# Mutating a minibinder against a Fur family regulator

The target is a Fur family transcriptional regulator from a Rhodospirillaceae bacterium.

Target sequence: MPCKDHEGCITTALEVADRICSEKQLKFTKLRKDILRMIWEEHVPQKAYDLLDKLQTTNHSAKPATVYRTLDFLLKNGFIHKVSSLNAFVGCSDPSNHEECYFLICDSCNEISEYCDPAISSAIRTITDKNQFMVLSTTLEIAGKCNECAQVLD

Starting binder: NYYLAVVVVDKNGNFKVMTIDAEGLSEKEIIKLARKEARKYFSDGIVFVQPEDEDADYDPEFDLNDN

Here is the predicted structure of the unmutated complex.
């Protein structure tokens, strides 16, 4: 998930989310925008309580349910991903193809690369179709070491 | 109908959001219903309840783990 133009990626993600919400007649409230921005601003996946702590610096009334309901909205509409192995959240680079994205997770620095590849989705579909298996969700997270961490002695 | 959002969170931070119809229910009945619905997902989760509203800035009205 590293992005060369971090500010540009944040701006693009917020603009895409605003457009999609407008098309679906969903309210992209200030809270929803603020939490999405917070998730994109960090280079590592953000946990719910990290977001709550940040939100409370500007909104003293924010409570845990405030954050979880917003995360649910952002997940349901494809604006973020939950990284199950870290129980944390990252922004989605391609909300239109949200369900076809998979992750490489560095075990040392927790940096995540999002990889959206139809060939992987097609291979999975081939297997599930052959087994007459109804897919409700797919999670593919690959743990390893990024190039930088692999070159460093433990 | 009087709809409330219920959030249940387990010890690992996994969560689910659901809706209950609290029309005509007392606070005690709401707590029981919210816990019953939450147990469908996590047996030992922490449960939060809020009014069903898309506006951003809620306080939970029924934080079942306060007091």
């Amino acid at each position: 998930m590293p992005c060369k133009d971090h500010e540009g990626c944040i701006t693009t993600a917020l603009e895409v989310a605003d457009r999609i919400c407008s098309e679906k007649q969903l309210k992209f409230t200030k809270l929803r925008k603020d939490i999405l921005r917070m998730i994109w601003e960090e280079h590592v996946p953000q946990k719910a309580y990290d977001l709550l702590d940040k939100l409370q610096t500007t909104n003293h009334s924010a409570k845990p349910a405030t954050v979880y309901r917003t995360l649910d909205f952002l997940l349901k509409n494809g604006f973020i991903h939950k990284v199950s192995s870290l129980n944390a959240f990252v922004g989605c680079s391609d909300p239109s193809n949200h369900e076809e994205c998979y992750f490489l997770i560095c075990d040392s620095c927790n940096e995540i690369s999002e990889y959206c590849d139809p060939a992987i989705s097609s291979a999975i579909r081939t297997i599930t179709d052959k087994n007459q298996f109804m897919v409700l969700s797919t999670t593919l997270e690959i743990a390893g070491k990024c190039n930088e961490c692999a070159q460093v002695l433990d | 109908n009087y709809y409330l959002a219920v959030v249940v969170v387990d010890k690992n931070g996994n969560f689910k959001v659901m809706t209950i119809d609290a029309e005509g229910l007392s606070e005690k009945e709401i707590i029981k219903l919210a816990r019953k619905e939450a147990r469908k997902y996590f047996s030992d989760g922490i449960v939060f309840v809020q009014p069903e509203d898309e506006d951003a800035d809620y306080d939970p009205e029924f934080d079942l783990n306060d007091n």

Every structure and outcome here comes from computational prediction, and none was measured.

## Step 1: V17M/F48I

What happens when the binder takes a longer methionine on strand 2 and trades a strand 3 ring for isoleucine?

Result: The design ranks far lower, and the starting binder remains the incumbent, the best design so far. Binder V17 originally rests against target R69 and D72, and binder F48 against target P64 and A65. The mutant cannot be placed reliably on the target, and neither mutation can be blamed separately.

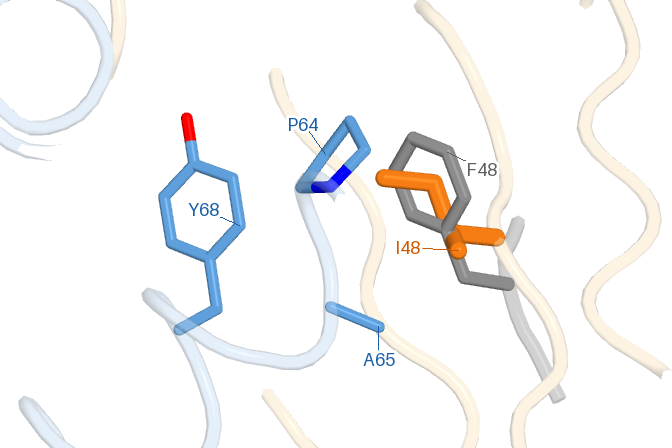
F48I near target P64, A65 and Y68, with the old side chain gray, the new one orange and target residues blue. Only one of the repeated predictions is pictured each time, with dashes for its possible hydrogen bonds; the text goes by what most predictions agree on, which may be fewer bonds.

## Step 2: Q50E

Can glutamate stand in for the similarly shaped glutamine on the binder's strand 3?

Result: Q50E makes a poorer predicted binder and is dropped. Both side chains touch target A65, but only glutamine hydrogen-bonds to target R69. An acid near an arginine does not guarantee a salt bridge, which also needs suitable geometry.

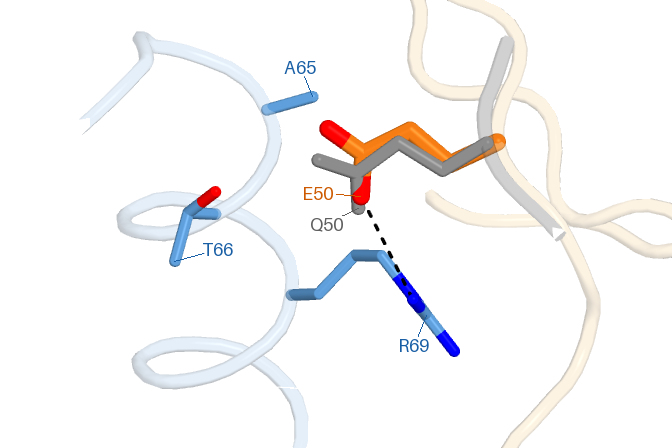
Q50E beside target A65, T66 and R69.

## Step 3: D57E/Y58R

Does it matter if a binder loop gets a longer acid and an arginine in place of tyrosine?

Result: The ranking is about the same, so the incumbent stays. The old residues only graze the target, D57 at L31 and S61, and Y58 at K63. The binder shifts and neither replacement holds a lasting contact, suggesting there was little to lose.

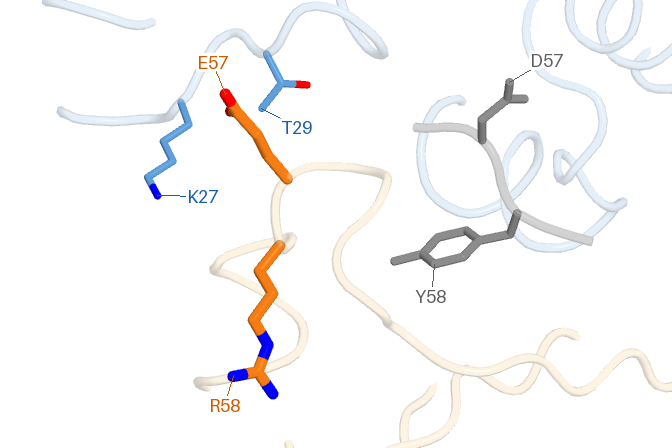
D57E/Y58R near target K27 and T29, with the old binder overlaid on the new pose.

## Step 4: F15L/V17I

How does strand 2 fare with leucine replacing an aromatic ring and isoleucine replacing valine?

Result: The pair ranks lower and is discarded. Binder F15 spans target Y68, L71, D72, L75 and F89, whereas leucine reaches only Y68 and D72. Binder I17 keeps valine's partners. As the binder moves, its F48 meets target Y68, but backbone hydrogen bonds from N12 to target N87 and D53 to target R69 disappear. Reduced hydrophobic coverage is a plausible cause, though the mutations are not separated.

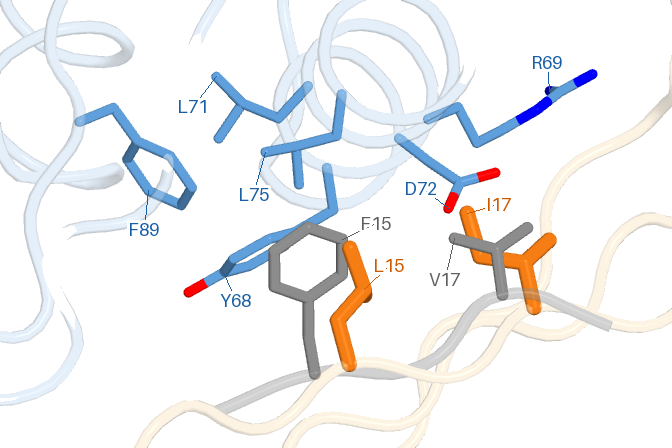
F15L/V17I against target Y68, R69, L71, D72, L75 and F89.

## Step 5: P51D

What follows when a rigid proline in a binder loop becomes aspartate?

Result: This is a better predicted binder, and P51D is carried forward. Position 51 keeps its backbone hydrogen bond to target R69. The binder settles differently, gaining a backbone hydrogen bond from G13 to target K82 and a salt bridge from D59 to target K63, while its D53 loses the bond to R69. The benefit may be indirect, with a freer loop allowing a better fit.

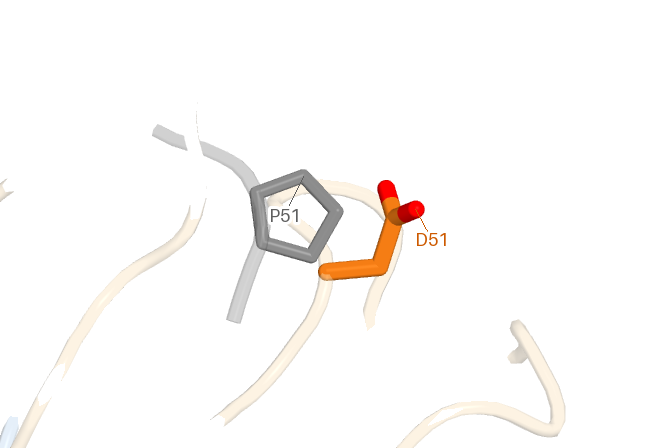
P51D, with no target residue close enough to be drawn.

## Step 6: F48Y

What does adding a hydroxyl to the binder's strand 3 ring do?

Result: The rank hardly moves, and F48 stays. Phenylalanine now lies against target P64 and Y68, while tyrosine lies against P64 and A65. Binder G13 also loses its bond to target K82. Either ring appears able to cover the target proline.

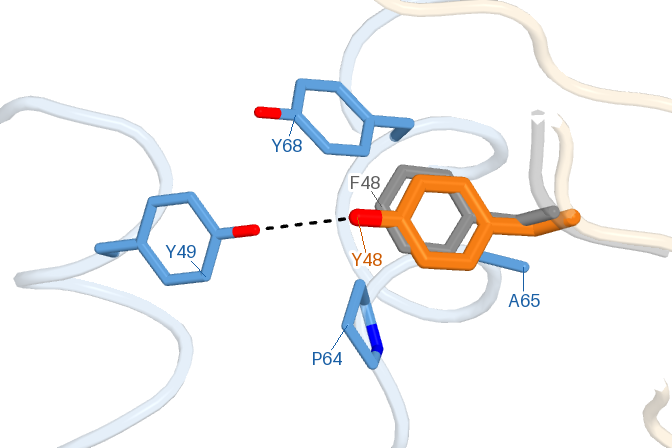
F48Y among target Y49, P64, A65 and Y68.

## Step 7: V17H

Can the binder's strand 2 accommodate histidine in place of valine?

Result: V17H is a far poorer predicted binder and is rejected. Valine sits against target R69 and D72, but no dependable complex emerges with histidine. A larger, more polar ring may fit badly so close to the target helix, consistent with the earlier drop involving the longer methionine.

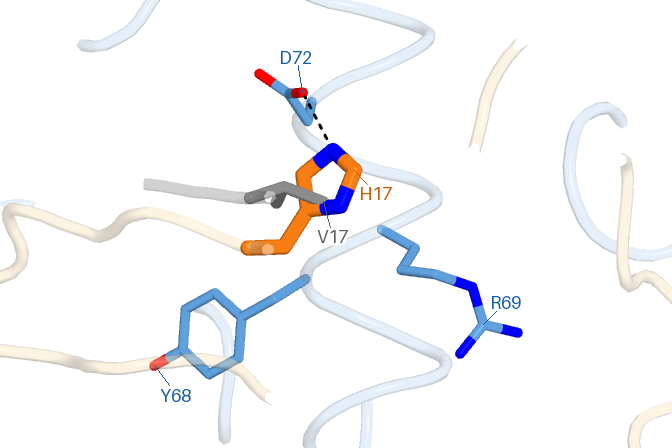
V17H beside target Y68, R69 and D72.

## Step 8: N14D/D59N

What if the binder gains a negative charge on strand 2 and loses one on strand 4?

Result: The design ranks higher and becomes the incumbent. At binder position 14, a hydrogen bond to target K82 becomes a salt bridge. Position 59 gives up its salt bridge to target K63 and now only brushes it, and binder G13 loses its bond to K82. The new charge pair may outweigh these losses, but either mutation could be responsible.

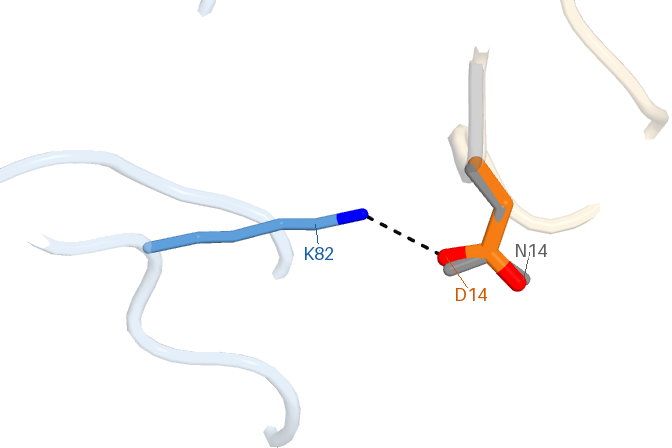
N14D next to target K82.

## Step 9: F48Y

Does tyrosine on strand 3 behave differently in the new incumbent?

Result: Again the two designs rank about level, and phenylalanine is retained. Both rings contact target P64, and tyrosine adds a hydrogen bond to target Y49. That bond may merely repay the cost of taking the hydroxyl away from water.

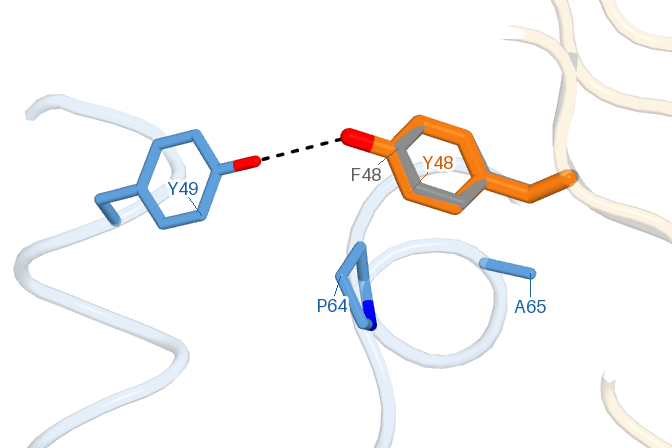
F48Y with target Y49, P64 and A65.

## Step 10: V9I/F48G

How does the binder respond to a slightly larger residue on strand 1 and removal of the strand 3 ring?

Result: It ranks much lower, so neither mutation is kept. Binder I9 touches target Y68 as valine does, but G48 loses target P64 and scarcely reaches A65. The binder repositions, bringing its V47 to target P64 and its D57 into a hydrogen bond with target T29. The missing ring is the likelier cause, though V9I may contribute.

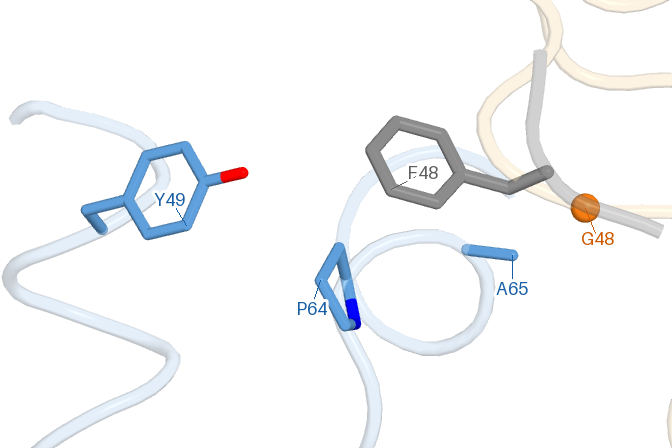
F48G near target Y49, P64 and A65.

## Step 11: F15G/N59S

What comes of shrinking two binder residues, to glycine on strand 2 and serine on strand 4?

Result: A poorer predicted binder emerges, and the incumbent holds. Glycine gives up the broad patch under F15, leaving a faint touch on target Y68, while serine loses the marginal contact with target K63. Binder Q50 also loses a hydrogen bond to target T66. New contacts, from binder V7 to target R69 and from binder G13 and V17 to target Y68, may partly compensate.

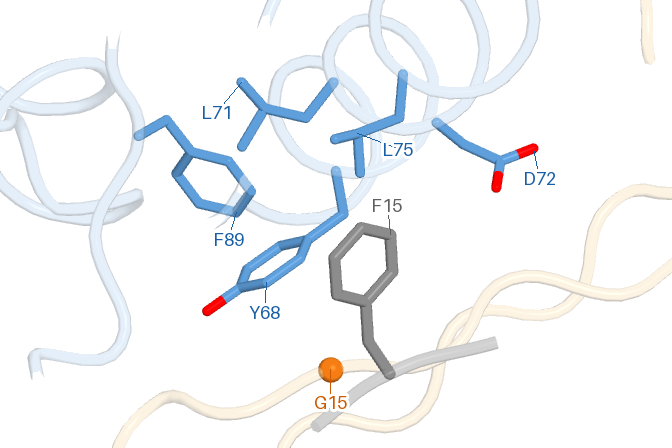
F15G facing target Y68, L71, D72, L75 and F89.

## Step 12: F15M

Can methionine, hydrophobic but flexible, replace the phenylalanine on strand 2?

Result: F15M ranks far lower and is set aside. Methionine keeps target Y68, L71 and F89 but misses D72 and L75. Binder F48 picks up target Y68, while binder N12 loses its backbone bond to target N87. This single mutation suggests that the ring's broad, rigid shape matters as well as its hydrophobicity. The contacts do not clearly explain why the drop exceeds that of F15G/N59S.

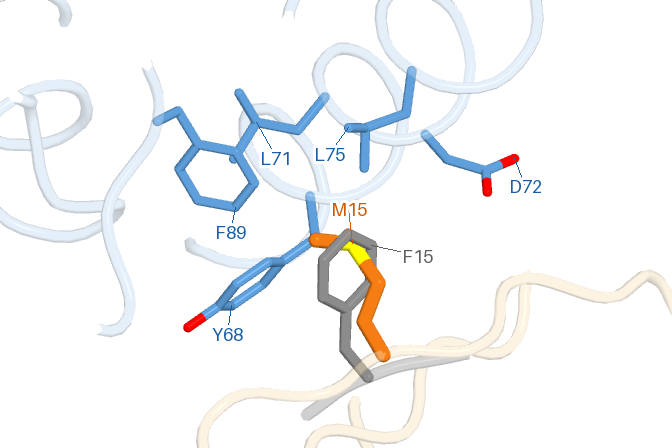
F15M against target Y68, L71, D72, L75 and F89.

## Step 13: Q50N

Does shortening the binder's strand 3 amide by one carbon make a difference?

Result: The shorter version is a poorer predicted binder, so Q50 stays. In the incumbent, glutamine hydrogen-bonds to target T66 and R69. Asparagine keeps the R69 bond and the contact with target A65 but loses T66. Together with Q50E, this suggests that both reach and a neutral amide matter.

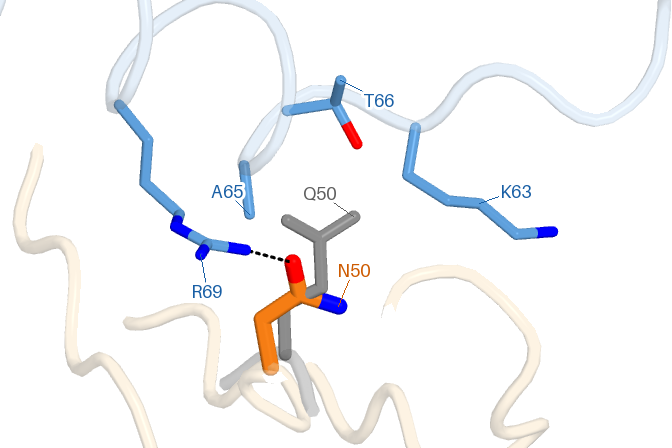
Q50N among target K63, A65, T66 and R69.

## Step 14: F15D

What happens with aspartate in place of the strand 2 ring?

Result: The design ranks far below the incumbent and is dropped. No trustworthy binding arrangement is predicted. A short acid is probably ill suited to the surface phenylalanine covers, where it would face hydrophobic target L71, L75 and F89 and the like charge of D72.

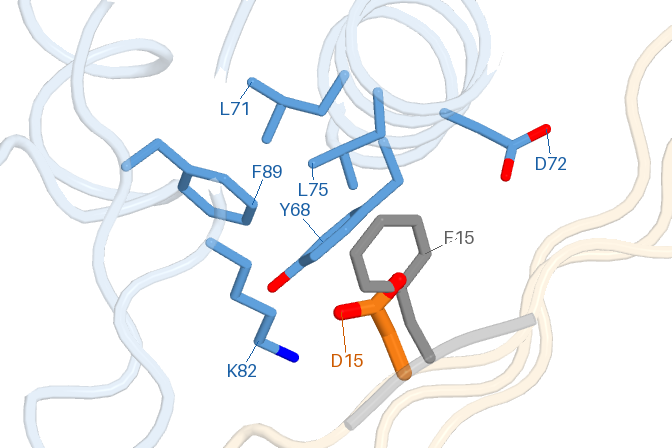
F15D near target Y68, L71, D72, L75, K82 and F89.

## Step 15: D14R/P60L

How does a charge reversal on strand 2 fare alongside leucine replacing a strand 4 proline?

Result: The pair gives a better predicted binder, which becomes the incumbent. Binder R14 loses the salt bridge and only skims target K82, and position 60 has no persistent target contact before or after. The gains lie elsewhere: binder V7 meets target R69, binder F48 meets target A65, and binder E54 hydrogen-bonds to target T29. Removing proline might relax the strand, but local contacts do not explain the result. The K82 salt bridge appears dispensable.

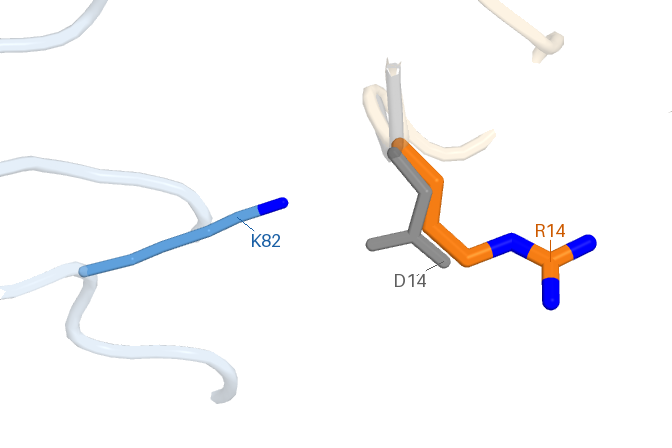
D14R next to target K82.

## Step 16: F15M/E52L

What if methionine on strand 2 comes with leucine in place of a loop glutamate?

Result: This combination ranks lower and is not kept. Methionine now touches target Y68, L71 and D72 but loses L75 and F89, while binder F48 gains target Y68. Binder position 52 retains its hydrogen bond to target R69, which uses the backbone. Incomplete coverage at position 15 again seems the likely cost.

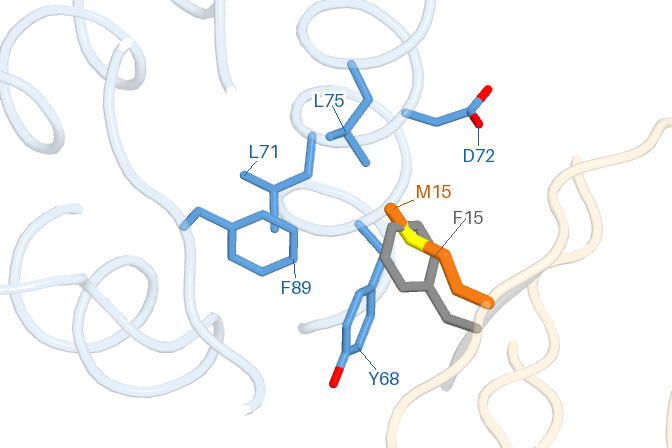
F15M beside target Y68, L71, D72, L75 and F89.

## Step 17: A5L/F15G

What is the effect of adding bulk on strand 1 while removing the strand 2 ring?

Result: The mutant is a much poorer predicted binder, leaving the incumbent in place. Binder L5 contacts target R69 as alanine does, and G15 hardly reaches target Y68. Binder V7 and V17 lose target R69, and binder Q50 loses its packing against target A65. New contacts form from binder V9 to target Y49 and binder G13 to target Y68. Leucine may crowd its neighbors and compound the ring's loss, though it is not tested alone.

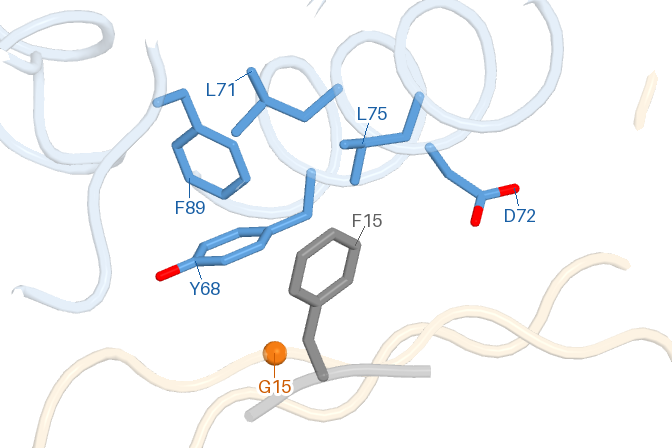
F15G opposite target Y68, L71, D72, L75 and F89.

## Step 18: V7I/V9L

How do two strand 1 valines respond to growing by a carbon each?

Result: The design ranks lower, and both valines stay. Binder I7 still contacts target A65, Y68 and R69, and binder L9 still contacts Y68. Elsewhere, binder E54 loses target L31 and binder N59 loses target K63. The added bulk finds no new partners and may disturb the fit.

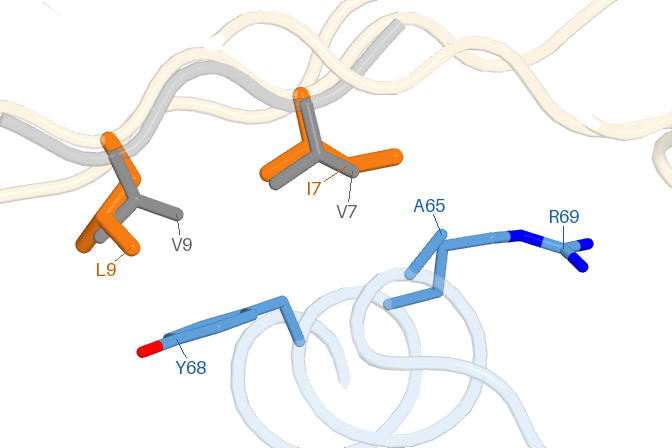
V7I/V9L against target A65, Y68 and R69.

## The final design

The best design is the incumbent from step 15, a far better predicted binder than the start, with a confidently modelled interface. It carries N14R/P51D/D59N/P60L, with position 14 having passed through aspartate.

Final sequence: NYYLAVVVVDKNGRFKVMTIDAEGLSEKEIIKLARKEARKYFSDGIVFVQDEDEDADYNLEFDLNDN

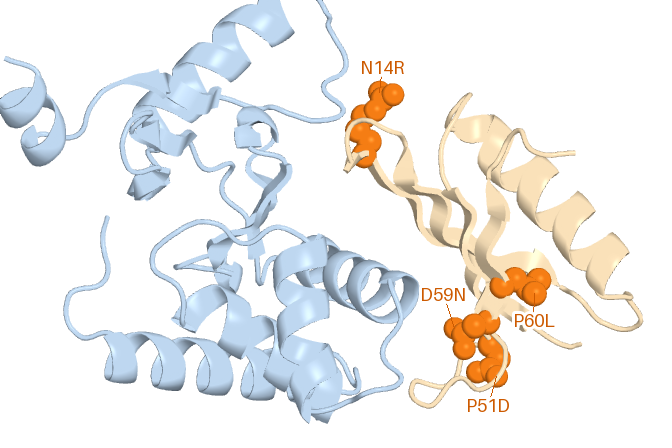
The final complex, with the target pale blue, the binder pale orange and side chains that differ from the start as orange spheres.

## What this target wants from a binder

The predictions favor a sheet lying against the target helix from P64 to L75. Above all, they favor phenylalanine at binder position 15, covering target Y68, L71, D72, L75 and F89, since every design that replaces it ranks lower. They also favor an aromatic ring at position 48 over target P64, either phenylalanine or tyrosine, and glutamine at position 50 to reach target T66 and R69.

Small hydrophobic side chains are preferred at binder A5, V7, V9 and V17, around target Y68 and R69. Designs that enlarge them rank lower, although only V17H is tested alone. Polar contacts complete the modelled interface: backbone bonds from binder N12 to target N87 and from binder D51 and E52 to target R69, and the pairing of binder E54 with target T29 and R32.

The predictions argue against removing either ring, putting an acid at position 15 or 50, shortening Q50, or crowding the small residues. The computed gains come from mutations around the edges, including two designs that replace a proline, while the central side chains stay intact.